Our target is the arsenical resistance operon repressor ArsD from Marinococcus luteus: MTKVRIYDPAMCCDTGVCGPGTDPELVRIAAAVERLQQQGYDIERYNLSNQPEQFAAAKDVTERITTDGIEALPIVLKDGAIVLTAGYPDVEQLADWFDAKAEELQPERNVPTVELSFNTRYSK

Our starting binder is a nanobody, with positions numbered sequentially rather than by an antibody scheme: QVQLVQSGGGLVQAGGSLRLSCAASVRDFSNLLLGWYRQAPGKQRELVADIYKGSPPNYADSGKGRFTISRDNAKNTVYLQMNRLKPEDTAVYYCHAIDFSRDFDTAWGQGTQVTVSS

The two are predicted to dock like this:
């Protein structure tokens, strides 16, 4: 099973989507990761401010930061190997890595809430 | 900026022990990822061990079971205890630090030679 780990720079919260004016790339990656996780794919994000122990355990990440500095973040590992630095995978790359449908990984644009309102009662 | 000063090292016969020390000059020693690397002639520098706060130390296979990394926060010092030394352990040993609280500031110690004779 493909395993992806994203090592984020220090951010105001776990996704970097912290309010109005958030960078659209951060919104896109947050939505893609969430949808992949909901579908059972093995993808995780680690925030330097909140999960420093995860960075300390990732030797390829700490060595890259030692060489290239904090500008190397975000760093993306796929199956234990660095595949991206200083950027996030796009939706097509994620879909290819997981053999998933790219159209299902994009952020929702305008989702009618009528059906969601009926369904929220069955959630815990 | 973190500055690291090493001590210890030297010549020892196979089977012997050495303890390496590395003192850090930094405001918040507890937020350092501290490690020991080594480089033998003609080889790439390799991680030997590292330690971060209360997390379990990490050891490379080459020294696992023989080497122990430890830290003394009161003295701002990290140690590498090397037991049952082998000629293959001959290398220059470097202390290394990453300061997670200051933009990933990194530092290397000056290096110390460890020579293990057969």
């Amino acid at each position: 099973m493909t395993k992806v780990r994203i090592y984020d720079p220090a951010m105001c919260c776990d996704t970097g989507v912290c309010g109005p004016g958030t960078d659209p790339e951060l919104v896109r990656i947050a939505a893609a990761v969430e949808r992949l996780q909901q579908q059972g794919y093995d993808i995780e994000r680690y925030n330097l401010s909140n999960q420093p122990e995860q960075f300390a355990a990732a030797k390829d990440v700490t060595e890259r930061i030692t060489t290239d500095g904090i500008e190397a973040l975000p760093i993306v590992l796929k199956d234990g190997a660095i595949v991206l630095t200083a950027g996030y995978p796009d939706v097509e790359q994620l879909a290819d890595w997981f053999d998933a449908k790219a159209e299902e990984l994009q952020p929702e644009r305008n989702v009618p809430t009528v059906e969601l309102s009926f369904n929220t009662r069955y959630s815990k | 900026q973190v500055q690291l000063v090493q001590s210890g090292g030297g010549l020892v016969q196979a089977g012997g022990s050495l303890r390496l020390s590395c003192a850090a000059s930094v405001r918040d020693f507890s937020n350092l990822l501290l490690g020991w690397y080594r480089q033998a002639p003609g080889k790439q520098r390799e991680l030997v061990a590292d330690i971060y706060k209360g997390s379990p130390p990490n050891y490379a296979d080459s020294g696992k079971g023989r080497f122990t990394i430890s830290r003394d926060n009161a003295k701002n010092t990290v140690y590498l205890q090397m037991n049952r030394l082998k000629p293959e352990d001959t290398a220059v040993y470097y202390c290394h630090a990453i300061d997670f609280s200051r933009d990933f500031d990194t530092a290397w110690g000056q290096g110390t030679q460890v020579t293990v004779s057969s």

The site is mostly helical, comprising target P52, E53, F55, A56, K59, T62, E63, I65, T66 and I70, with A10 and L48 in loops. Nothing here is measured: the structures are predictions, and each outcome reflects how a model judges the mutant's interface.

We begin with F104Y, in the binder's CDR3, where the phenylalanine rests against target L48, F55, I65 and I70. The modelled interaction gets weaker. The mutant cannot be placed reliably, perhaps because this nonpolar patch accommodates a hydroxyl poorly.

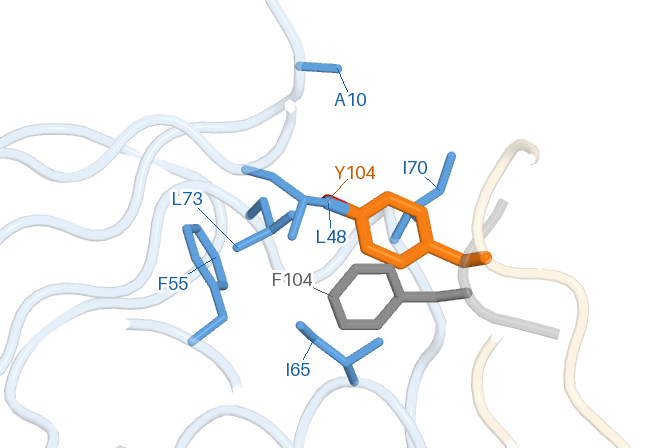
F104Y near target L48, F55, I65 and I70, with the old side chain gray, the new one orange and target residues blue. The close-ups each come from a single predicted structure, whose polar contacts are dashed; the description keeps to bonds found in a majority of the models.

Back on the starting design, we combine S55E, I98Y and F100M. Binder S55 grazes target E53, I98 skims T62 and T66, and F100 lies against P52 and A56. This mutant ranks far lower. Its pose is uncertain, and although a glutamate might repel E53, we cannot single out any replacement.

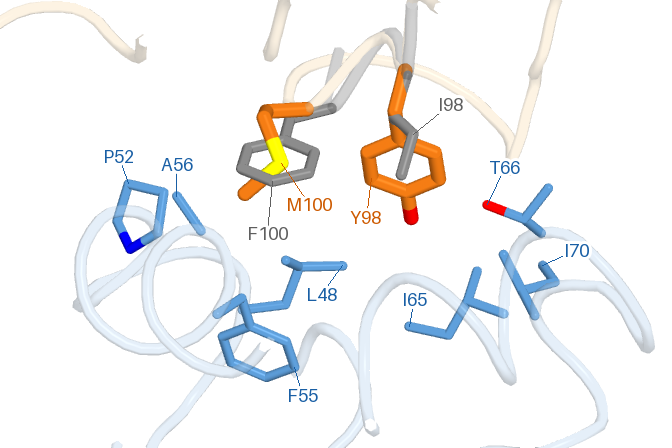
F100M and I98Y laid onto the earlier pose, near target P52, A56 and T66.

Y52R replaces a CDR2 tyrosine that covers target P52, E53 and A56. The modelled interface deteriorates sharply, leaving no dependable pose. Arginine could in principle pair with E53, but it probably makes a poor substitute for a flat ring over proline and alanine.

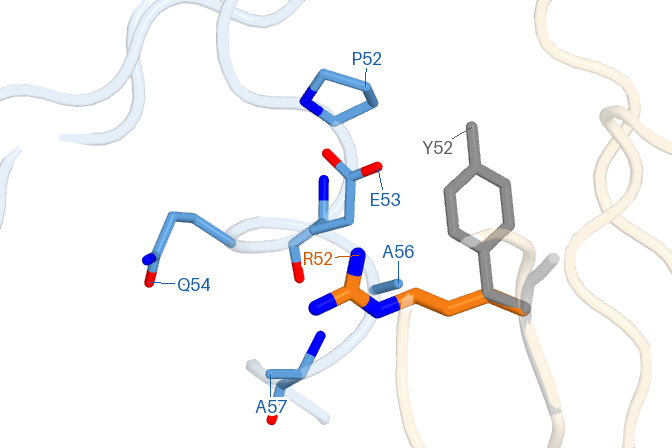
Y52R laid onto the earlier pose, near target P52, E53 and A56.

Y52L puts leucine in place of that same ring. The mutant is expected to be a weaker binder, though the drop is smaller than with arginine. Its placement is also unclear. Nonpolar character seems to help, yet may not be enough without tyrosine's broad face.

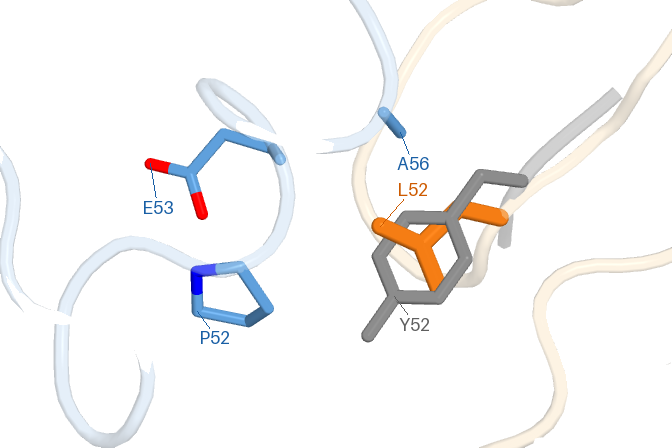
Y52L beside target P52, E53 and A56.

In CDR1, L33T replaces a leucine nestled against target A56 and T62. The modelled interaction gets much weaker, and the pose becomes unreliable. Threonine is shorter and more polar, so it probably fails to cover their methyl groups.

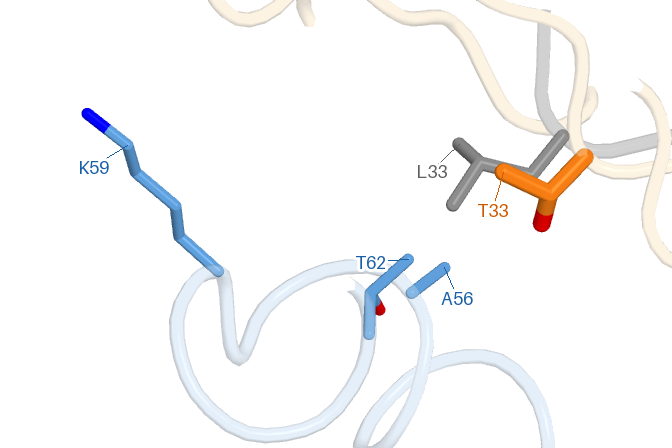
L33T near target A56, K59 and T62.

I98M returns to the CDR3 isoleucine that only skims target T62 and T66. The modelled interface improves greatly, making this the best design so far. Methionine settles against T62, I65 and T66, and its longer, unbranched chain likely reaches surface that isoleucine cannot.

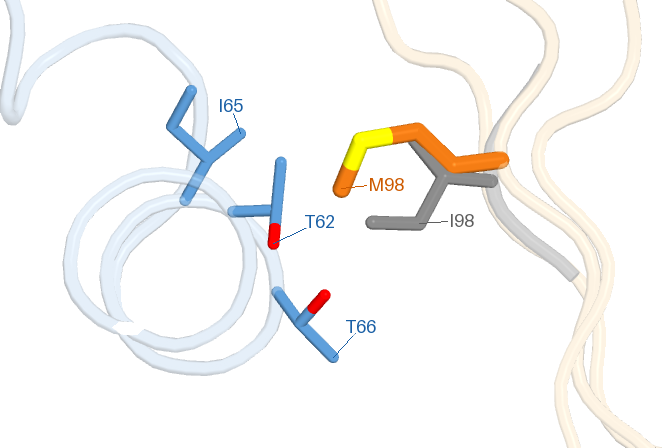
I98M beside target T62, I65 and T66.

With M98 in place, L33T again replaces the leucine on target A56 and T62. The mutant ranks far lower than the best design so far. Once more no pose is trustworthy, suggesting that the methionine cannot compensate for losing this leucine.

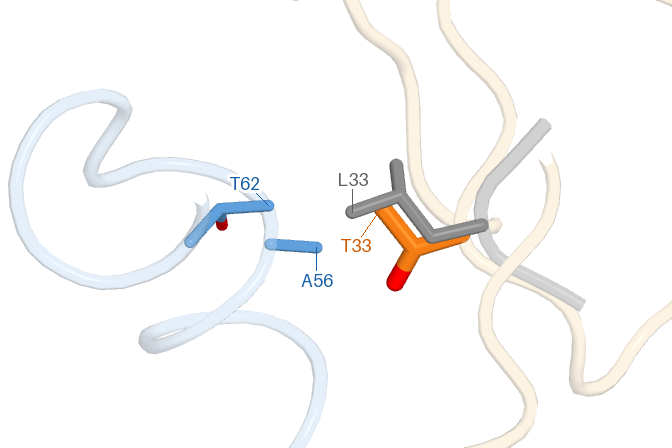
L33T beside target A56 and T62.

D105E lengthens a CDR3 aspartate that has no lasting contact with the target. The modelled interaction gets stronger, and we carry the replacement forward. The glutamate makes no lasting contact either, so the contacts do not explain this gain.

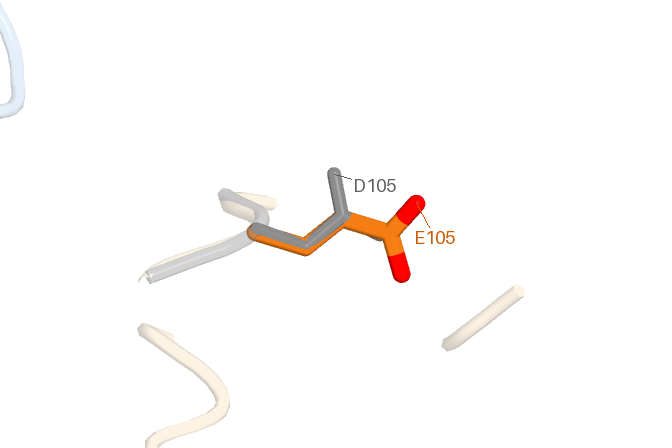
D105E, with no target residue close enough to draw.

Now we combine L33T, Y52V and D103L. Binder L33 meets target A56 and T62, Y52 covers P52, E53 and A56, and D103 leans on I70. This is expected to be a much weaker binder, and its position is unresolved. L33T is damaging alone, so we learn little about the other two.

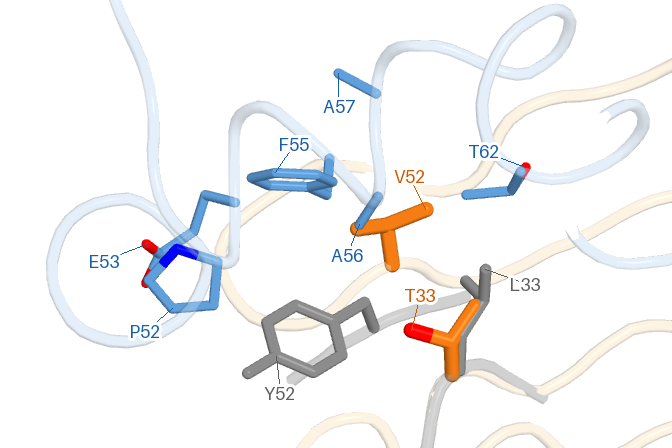
Y52V and L33T laid onto the earlier pose, near target P52, E53, A56 and T62.

N58Y replaces a CDR2 asparagine that just brushes target K59. The modelled interface improves, and this becomes the best design so far. Tyrosine lies against K59, while binder D50 regains the contact and salt bridge it has with that lysine in the starting design. The ring plausibly steadies the lysine's hydrocarbon chain, positioning its charged tip for the aspartate.

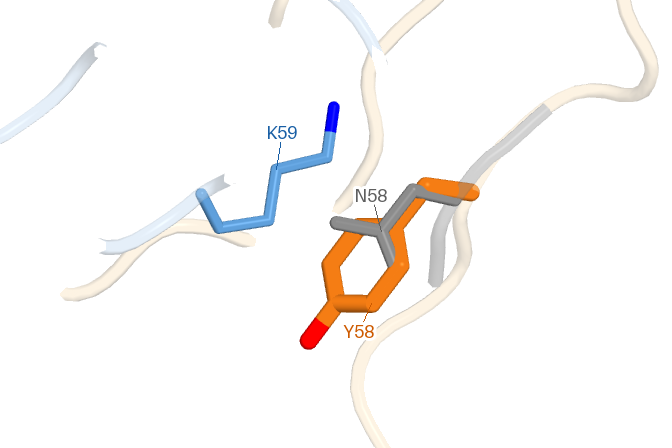
N58Y beside target K59.

D103G removes the CDR3 side chain that leans on target I70. The mutant ranks lower, so we keep the aspartate. Glycine hardly reaches I70, and binder M98 loses its contact with target T66, which may reflect a shift in the loop.

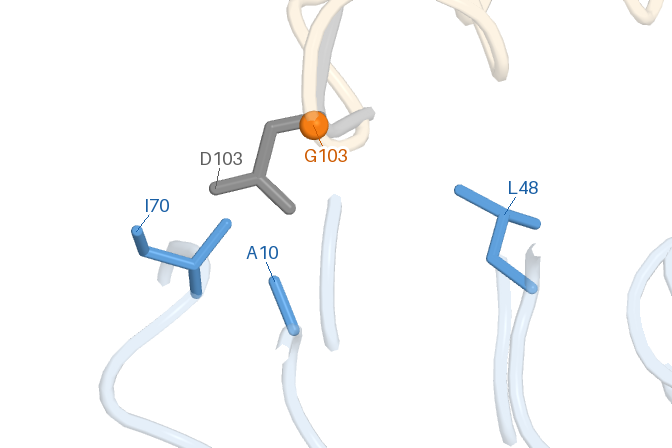
D103G near target A10, L48 and I70.

Next come L33I, D50H and F104I together. Binder L33 sits on target A56 and T62, D50 pairs with K59, and F104 now meets L48, F55, I65, I70 and L73. The modelled interaction gets far weaker, with no credible pose. Losing the charge pair is a plausible cause, but these replacements are not separated.

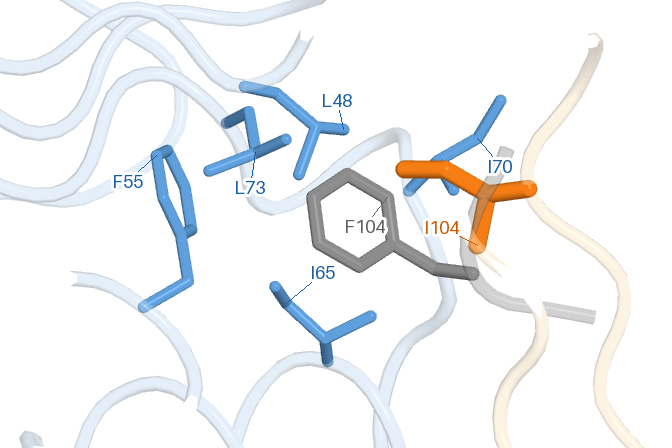
F104I near target L48, F55, I65, I70 and L73.

S55A removes the hydroxyl from the binder serine that grazes target E53. The ranking is essentially unchanged, and serine stays. Alanine makes no persistent contact, suggesting that the serine's light touch contributes little.

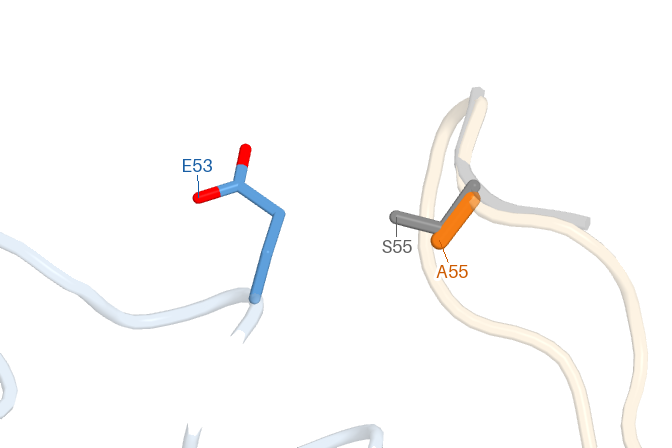
S55A near target E53.

We then combine N31A, D103G and F104G. Binder N31 has no stable target contact, D103 leans on target I70, and F104 meets L48, F55, I65, I70 and L73. The mutant is expected to be a stronger binder, and all three replacements carry forward. A31 stays clear of the target, G103 skims A10, L48 and I70, and G104 skims L48, I65 and I70. Binder M98 again lets go of T66. These contacts do not explain the gain. Adjacent glycines might let CDR3 settle differently, but D103G alone ranks lower, and we can credit only the combination.

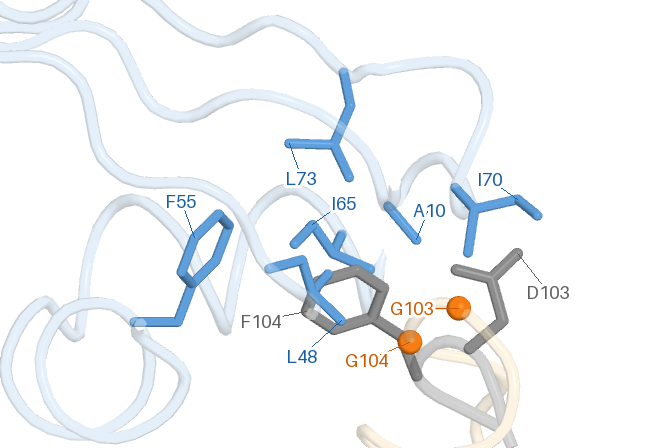
F104G and D103G near target A10, L48, I65 and I70.

F100L replaces a CDR3 ring that by now spans target L48, P52, F55 and A56. The modelled interface deteriorates. Leucine keeps L48 and P52 but loses F55 and A56, so it is probably too small to cover the patch.

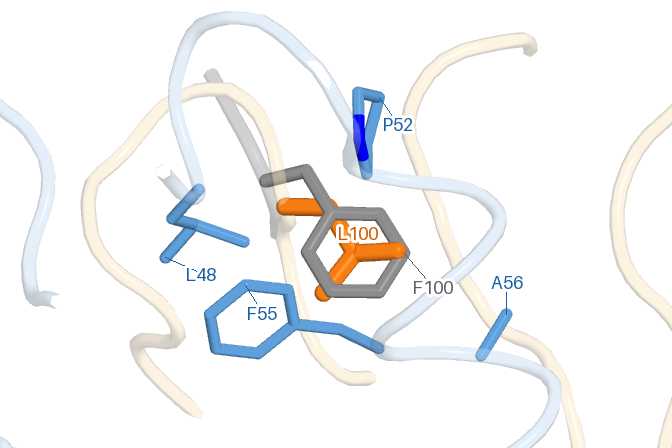
F100L beside target L48, P52, F55 and A56.

D50W replaces the CDR2 aspartate that forms a salt bridge with target K59. The mutant ranks far lower and cannot be placed with confidence. Tryptophan removes the complementary charge and adds bulk, and either could be responsible.

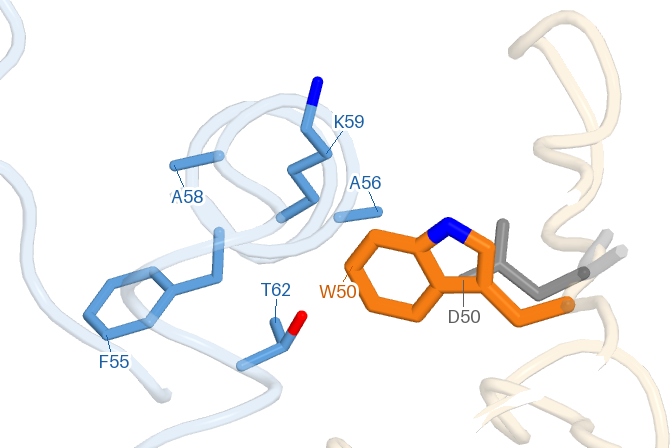
D50W near target A56, K59 and T62.

The best design overall carries N31A, N58Y, I98M, D103G, F104G and D105E. It has a confidently predicted interface and is expected to be a much stronger binder than the start: QVQLVQSGGGLVQAGGSLRLSCAASVRDFSALLLGWYRQAPGKQRELVADIYKGSPPYYADSGKGRFTISRDNAKNTVYLQMNRLKPEDTAVYYCHAMDFSRGGETAWGQGTQVTVSS

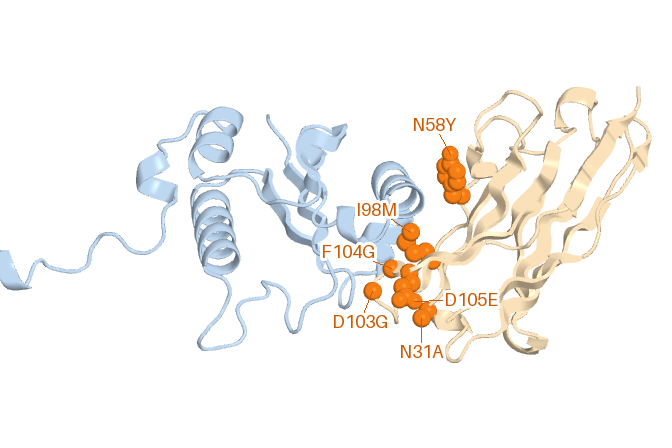
The whole final complex, with the target pale blue, the binder pale orange and side chains that differ from the start as orange spheres.

So what does this target want? The predictions favor broad nonpolar coverage of its helical surface: leucine at binder position 33 against target A56 and T62, tyrosine at 52 over P52, E53 and A56, methionine at 98 reaching T62 and I65, and phenylalanine at 100 across L48, P52, F55 and A56. At target K59, they favor aspartate at binder position 50 for the charge and tyrosine at 58 alongside. Binder L47 also contacts K59 and E63, H96 hydrogen-bonds to T66, and W108 rests on T66, though none of these is varied here.

The predictions disfavor shrinking binder L33 or F100, giving up the ring at 52, putting tryptophan at 50, or adding a hydroxyl to F104. They favor E105 for reasons the contacts leave open, and the glycines at 103 and 104 have support only as a set with A31.